# Designing a minibinder against a sigma factor, one side chain at a time

How do you grip a surface that is both greasy and charged? This site mixes aromatic and aliphatic side chains with lysines, arginines and acidic residues, so a binder has to cover the oily parts without stranding the polar ones.

The target is a sigma-70 family RNA polymerase sigma factor from Enterococcaceae, possibly just one domain of it, and the binder is a helical, 71-residue miniprotein. All structures and binding outcomes here are computed, not measured.

Target sequence: MNHSELEKLYNLYAKELFFYALSFTKNKSDAEELVSDAFYQLTMQDIFPSHIKFWLFHVVKNKFIDNERKKKRWSFLNIDNLTLTDNKQTDLHLLTKESYYSLYQSINQLKPPYKEITLLFYFLEWSTKEISQYLHISVNQVRVNLHRSRKQLKEILKDDY

Starting binder: RRRRRRRRRRRLAREFADSLLEALGPDASEETVFFVRRAARLVFAVFPDDDELAERVARRLIERYLRLRRR

Predicted complex (target, then binder):
Amino acid sequence: MNHSELEKLYNLYAKELFFYALSFTKNKSDAEELVSDAFYQLTMQDIFPSHIKFWLFHVVKNKFIDNERKKKRWSFLNIDNLTLTDNKQTDLHLLTKESYYSLYQSINQLKPPYKEITLLFYFLEWSTKEISQYLHISVNQVRVNLHRSRKQLKEILKDDY
Amino acid sequence: RRRRRRRRRRRLAREFADSLLEALGPDASEETVFFVRRAARLVFAVFPDDDELAERVARRLIERYLRLRRR
């Protein structure tokens, strides 16, 4: 892949990819790292992916999942070595998170299939057909999940008016 | 019928978001513009039958976001 092709793809997809990553990480710096890693991985490909947009999105998502698995393994190992007196910091982090990203917090309270579909449709403006192809579910399943997502968000957001 | 309601809803959300962005001025970051427009679209879709409610919820969520970013 030459420099000019990479720059074109970055200009096309980096912004969408950043907001997708941000929805997972809830941290701007971590989201930027995931986006940079995805484009770096693209430059390392010997064979150009046939669906570059979906490939980049999968790389971001898969890298995040891998990072979360590593964190859980390290947290598990540390819990075996830690006393129960550290619960105070958990409470402070929860309060800080709630203050930090209120709308993303509401979306993150959605059950797993609803969160991603809501982001792709409303924030990234993907069509139901694109979402169907990306997630390997029917267009009807996408529509049903969007409907259920709106119902769930309606209940979550009731307290904000 | 449903398509017409959906177009009206998206238009109202866009108009609402644009009014908030005008009040913020030209210095609003691209991230802020993106968030404000997409958050409004989502909230107006969540409350499809009550324009005033949708505006109140969207305003509160967007203002909370803006306040937190400044800190």
């Amino acid at each position: 892949m030459n420099h000019s092709e990479l720059e074109k793809l970055y200009n096309l997809y980096a912004k969408e990819l950043f907001f997708y990553a941000l929805s997972f990480t809830k941290n701007k710096s971590d989201a930027e790292e995931l986006v940079s890693d995805a484009f770096y991985q693209l430059t390392m490909q010997d064979i150009f992916p046939s669906h570059i947009k979906f490939w980049l999105f999968h790389v971001v998502k898969n890298k995040f999942i891998d990072n979360e698995r590593k964190k859980k393994r390290w947290s598990f190992l540390n819990i075996d070595n830690l006393t129960l007196t550290d619960n105070k910091q958990t409470d402070l982090h929860l309060l800080t998170k709630e203050s930090y990203y209120s709308l993303y917090q509401s979306i993150n309270q959605l059950k797993p299939p609803y969160k991603e579909i809501t982001l792709l449709f409303y924030f990234l403006e993907w069509s139901t057909k694109e979402i169907s192809q990306y997630l390997h579910i029917s267009v009807n399943q996408v529509r049903v999940n969007l409907h259920r997502s709106r119902k769930q968000l309606k209940e979550i957001l009731k307290d904000d008016y | 019928r449903r398509r017409r309601r959906r177009r009206r809803r998206r238009r109202l959300a866009r108009e609402f978001a644009d009014s908030l962005l005008e009040a913020l001025g030209p210095d609003a970051s691209e991230e802020t513009v993106f968030f404000v427009r997409r958050a409004a679209r989502l909230v107006f879709a969540v409350f499809p039958d009550d324009d005033e409610l949708a505006e109140r919820v969207a305003r509160r969520l967007i203002e909370r976001y803006l306040r937190l970013r400044r800190r």

Each trial mutates the best design so far and is compared with it. Mutated residues always belong to the binder.

## 1. Phenylalanine 35 to tryptophan

Phe35, in the binder's second helix, rests against the target's Leu103 and Tyr104. Where does a larger ring leave predicted binding?

Result: Level with the starting design, which stays. Tryptophan keeps those partners and reaches the target's Phe123, to no evident benefit.

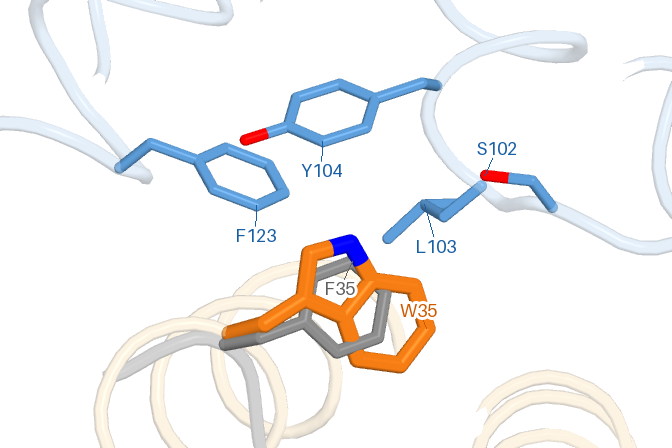
Phenylalanine 35 to tryptophan near target Leu103, Tyr104 and Phe123, with the old side chain gray, the new one orange and target residues blue. Each close-up shows one of several predicted models, with close polar atoms joined by dashes; the text counts only contacts that most of the models share.

## 2. Phenylalanine 47 to alanine

Phe47, in the loop after the second helix, lies against the target's Lys154 and Leu157. Does alanine disrupt association?

Result: Yes, severely, in the prediction. Alanine makes no steady contact, probably because a methyl group cannot cover the surface the ring did. Phe47 stays.

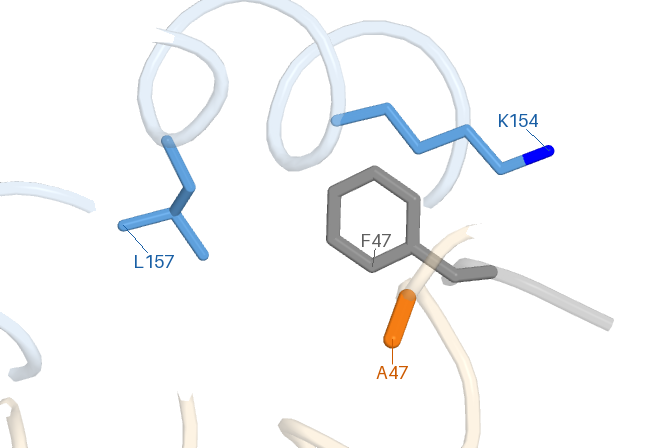
Phenylalanine 47 to alanine, with target Lys154 and Leu157.

## 3. Arginine 41 to valine

Arg41, in the second helix, meets the target's Tyr122, hydrogen-bonds to its Phe121 backbone and forms a salt bridge with its Glu125. Is the valine variant a worse binder?

Result: No, it is predicted to bind about the same, and is not adopted. Only the Tyr122 contact survives, suggesting that this arginine's polar bonds add little overall.

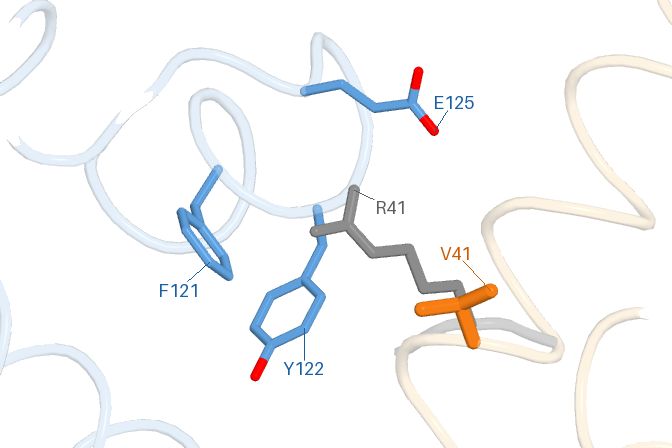
Arginine 41 to valine, with target Phe121, Tyr122 and Glu125.

## 4. Arginine 64 to lysine

Arg64, in the third helix, forms a salt bridge with the target's Asp160. Where does the lysine variant stand?

Result: Level in predicted binding, so arginine stays. Lysine keeps the charge but finds no steady partner, so the bridge looks dispensable.

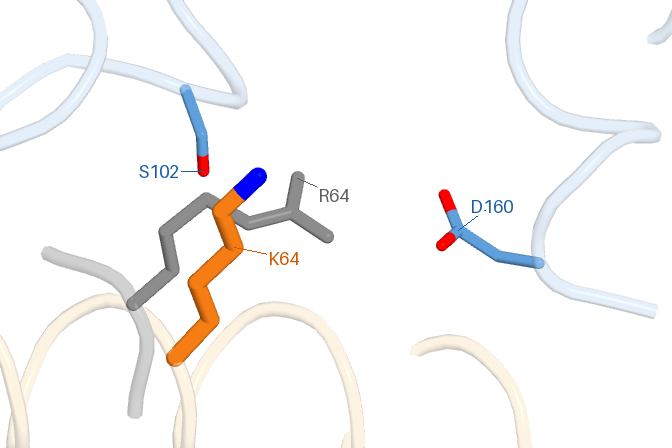
Arginine 64 to lysine, with target Ser102 and Asp160.

## 5. Phenylalanine 34 to arginine

Phe34, in the second helix, nestles against the target's Phe19 and Phe123. Does arginine disrupt association?

Result: Yes, predicted association weakens, and the mutation is dropped. The aromatic contacts vanish and a positive charge lands near the target's Lys15. Both may contribute.

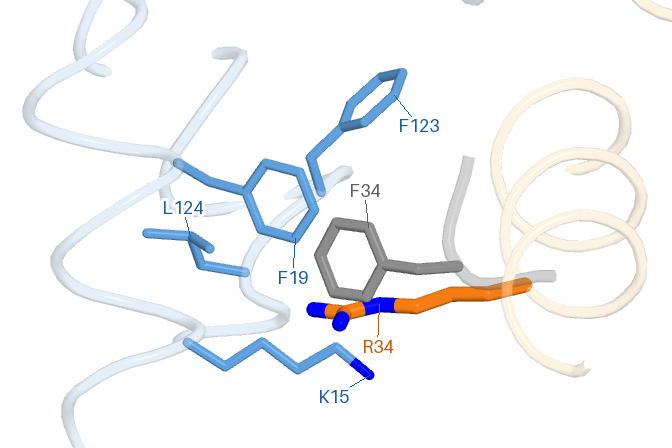
Phenylalanine 34 to arginine, with target Lys15, Phe19 and Phe123.

## 6. Leucine 68 to tryptophan

Leu68, late in the third helix, only grazes the target's Ser99 and Tyr101. Does tryptophan make a worse binder?

Result: No, computed binding is about the same, and leucine stays. The ring settles against the target's Ser99 and Tyr100, but the added contact brings no clear gain.

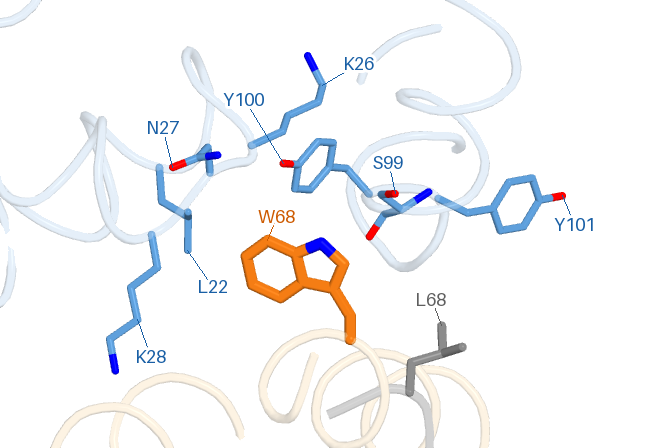
Leucine 68 to tryptophan, with target Ser99, Tyr100 and Tyr101.

## 7. Glutamate 31 to valine and arginine 38 to leucine

Both sit in the second helix. Glu31 touches the target's Phe19 and pairs with its Lys28. Arg38 lies against the target's Phe123, hydrogen-bonds to that residue's backbone and forms a salt bridge with Glu125. Where does the double mutant stand?

Result: Far behind in predicted binding, and it is discarded. Val31 still touches Phe19, and Leu38 meets the target's Tyr122 and Phe123, but the polar bonds are gone. That loss is a plausible cause, though this trial cannot separate the mutations.

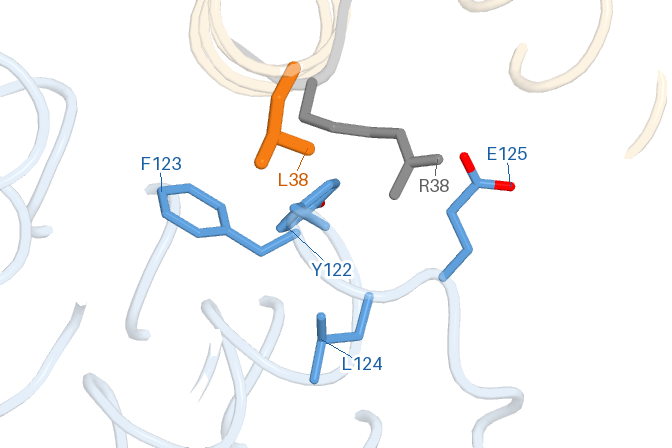
Arginine 38 to leucine, with target Tyr122, Phe123 and Glu125.

## 8. Phenylalanine 34 to isoleucine

Phe34 still lies against the target's Phe19 and Phe123. Does a branched hydrophobic side chain disrupt association?

Result: Yes, modelled association weakens, so Phe34 stays. Isoleucine loses both rings and merely brushes the target's Lys15. With arginine also falling short, the shared problem seems to be lost aromatic packing.

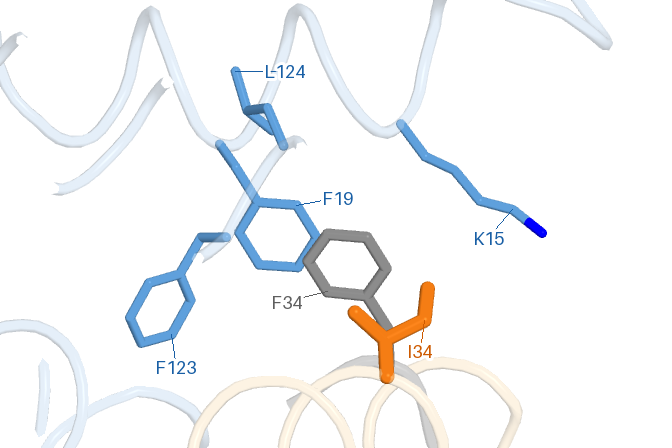
Phenylalanine 34 to isoleucine, with target Lys15, Phe19 and Phe123.

## 9. Glutamate 31 to phenylalanine

Glu31 contacts the target's Phe19 and Lys28. Does phenylalanine make a worse binder?

Result: No, predicted binding is about the same, and glutamate stays. The ring keeps Phe19 and gives up the salt bridge. This points toward Arg38 as the costlier loss in trial 7, although valine 31 is never tested alone.

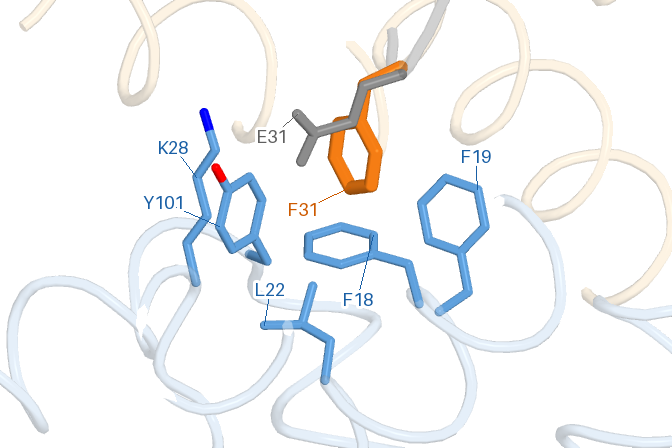
Glutamate 31 to phenylalanine, with target Phe19 and Lys28.

## 10. Arginine 41 to leucine and leucine 42 to tyrosine

Arg41 engages the target's Phe121, Tyr122 and Glu125. Its neighbor Leu42 sits among the target's Ile107, Thr118, Tyr122 and Leu153. Where does this pair of mutations stand?

Result: Far behind in the prediction, and neither is kept. The binder cannot be placed reliably, so there are no contacts to interpret. Since position 41 tolerates valine, suspicion falls on the tyrosine.

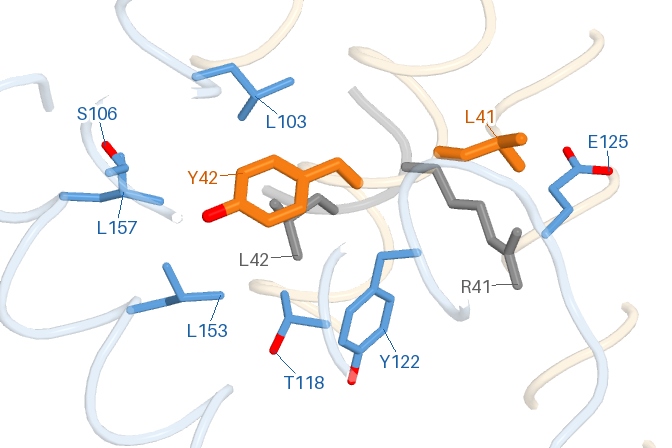
Arginine 41 to leucine and leucine 42 to tyrosine, with target Thr118, Tyr122, Glu125 and Leu153.

## 11. Leucine 61 to histidine

Leu61, in the third helix, touches the target's Leu157. Does histidine disrupt association?

Result: No, predicted association improves, making this the best design so far. His61 keeps Leu157, adds the target's Ser102 and Leu103, and hydrogen-bonds to Ser102 and Asp160. A ring with polar nitrogens seems well suited to this border between oily and polar surface.

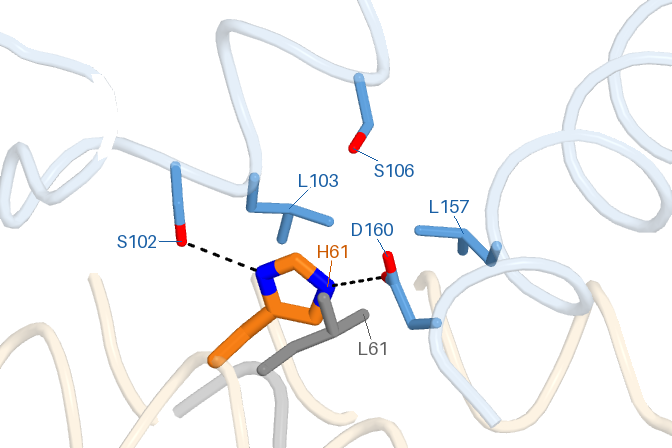
Leucine 61 to histidine, with target Ser102, Leu103, Leu157 and Asp160.

## 12. Glutamate 31 to tyrosine and phenylalanine 35 to tryptophan

In the His61 design, Glu31 contacts the target's Phe19, Lys28 and Tyr101, while Phe35 touches its Phe123. Do these mutations make a worse binder?

Result: No, it is expected to bind about the same, and neither is adopted. Tyr31 shifts to the target's Lys15 and Phe18, and Trp35 spreads over its Phe19, Leu103, Tyr104 and Phe123. Again, extra bulk here shows no net benefit.

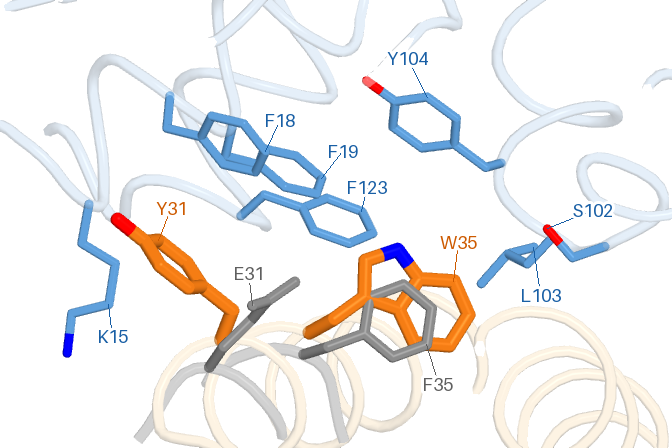
Glutamate 31 to tyrosine and phenylalanine 35 to tryptophan, with target Lys15, Phe18, Phe19, Leu103, Tyr104 and Phe123.

## 13. Leucine 42 to tyrosine

Leu42 is now surrounded by the target's Ile107, Thr118, Tyr122, Phe123 and Leu153. Where does tyrosine stand on its own?

Result: Far behind in predicted binding, so leucine stays. Tyr42 makes plenty of contact, even hydrogen-bonding to the target's Ser106, but the binder's Arg41 loses its hold on the target's Phe121 and Tyr122. The ring is probably too large for the pocket and unseats its neighbor.

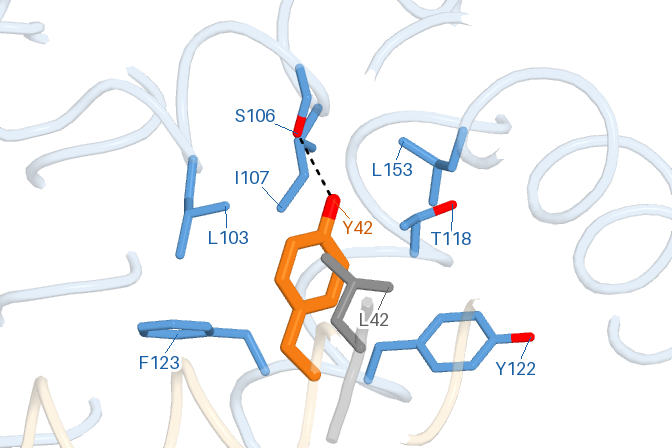
Leucine 42 to tyrosine, with target Ser106, Ile107, Thr118, Tyr122 and Leu153.

## 14. Arginine 64 to glutamate and tyrosine 65 to phenylalanine

In the third helix, Arg64 now hydrogen-bonds to the target's Ser102, and Tyr65 leans on its Tyr101. Do these mutations disrupt association?

Result: No, computed association strengthens, and both join His61 in the best design so far. Glu64 bonds to Ser102 through both its side chain and its backbone, while Phe65 keeps Tyr101. The binder's His61 also gains a bond to the target's Leu103 backbone. A closer fit along this stretch may explain the gain, but neither mutation can claim it alone.

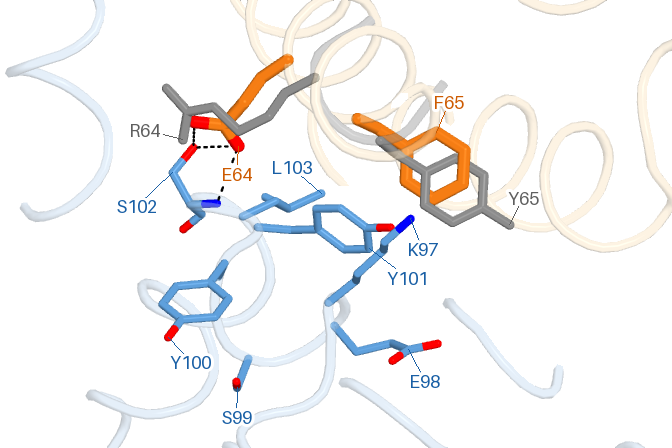
Arginine 64 to glutamate and tyrosine 65 to phenylalanine, with target Tyr101, Ser102 and Leu103.

## 15. Valine 46 to proline

Val46, at the end of the second helix, contacts the target's Arg150, Leu153 and Lys154. Does proline make a worse binder?

Result: Yes, it is predicted to bind far worse, and is dropped. Proline loses Arg150, and the binder's Phe47 and Leu53 let go of the target's Tyr161. Lacking a backbone NH, proline may distort the helix end and the loop beyond.

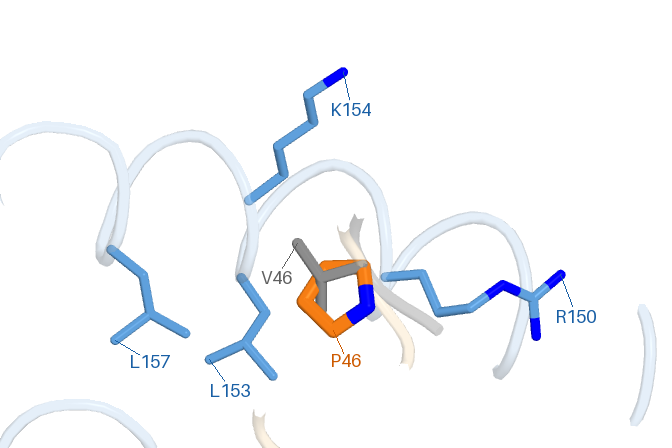
Valine 46 to proline, with target Arg150, Leu153 and Lys154.

## 16. Leucine 68 to glutamate

Leu68 now rests against the target's Tyr100 and Tyr101. Where does the glutamate variant stand?

Result: Behind in predicted binding, so leucine stays. Glutamate only skims Tyr100. Given the earlier tolerance of tryptophan, these rings seem to prefer a nonpolar partner.

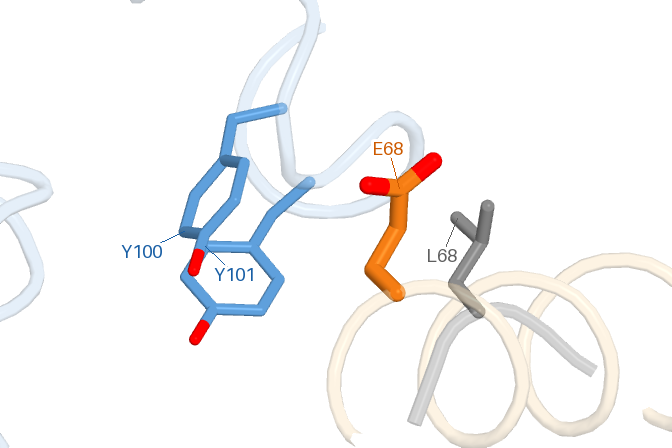
Leucine 68 to glutamate, with target Tyr100 and Tyr101.

## 17. Phenylalanine 34 to histidine and histidine 61 to phenylalanine

Phe34 touches the target's Phe19 and Phe123, while His61 hydrogen-bonds to its Ser102, Asp160 and Leu103 backbone. Does exchanging the rings disrupt association?

Result: Yes, predicted association weakens, and the swap is discarded. His34 keeps Phe19 but trades packing against Phe123 for a bond to its backbone. Phe61 touches the target's Ser102, Leu103 and Leu157 without hydrogen bonding. Either change could be responsible.

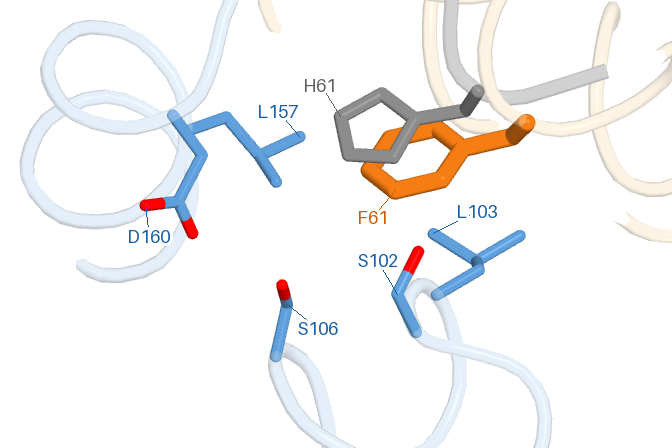
Histidine 61 to phenylalanine, with target Ser102, Leu103, Leu157 and Asp160.

## What this target wants

The best design overall comes from trial 14 and carries His61, Glu64 and Phe65. It is predicted to bind far better than the start, with a confidently modelled interface.

Final binder: RRRRRRRRRRRLAREFADSLLEALGPDASEETVFFVRRAARLVFAVFPDDDELAERVARRHIEEFLRLRRR

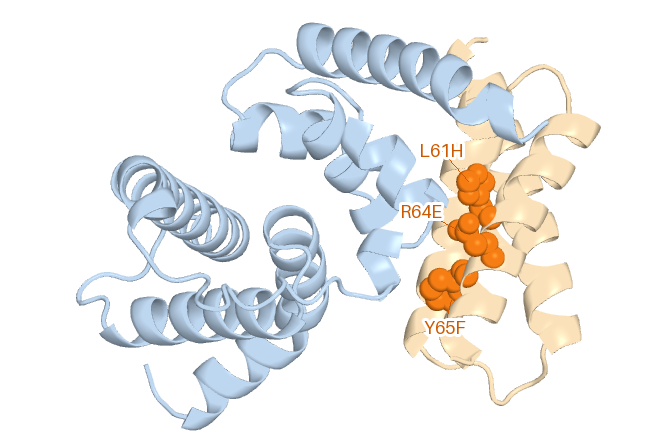
The final complex, with the target pale blue, the binder pale orange and side chains that differ from the start as orange spheres.

The predictions favor well-fitted hydrophobic anchors: phenylalanine at binder position 34 against the target's Phe19 and Phe123, leucine at 42 in the pocket by Ile107 and Leu153, and valine at 46 and phenylalanine at 47 near Lys154. Arg38, facing the target's Glu125, looks worth keeping, though the evidence is indirect.

On the third helix, they favor histidine at 61 for hydrogen bonds to the target's Ser102 and Asp160, the Glu64 and Phe65 pair beside its Ser102 and Tyr101, and a nonpolar residue at 68. Binder positions 31, 35 and 41 appear more forgiving.

They disfavor replacing the ring at 34, crowding 42 with tyrosine, putting proline at 46, shrinking 47 to alanine and placing an acid at 68. In these models, added contact alone is no guarantee of better binding, and each side chain needs the size and polarity that its patch of the target calls for.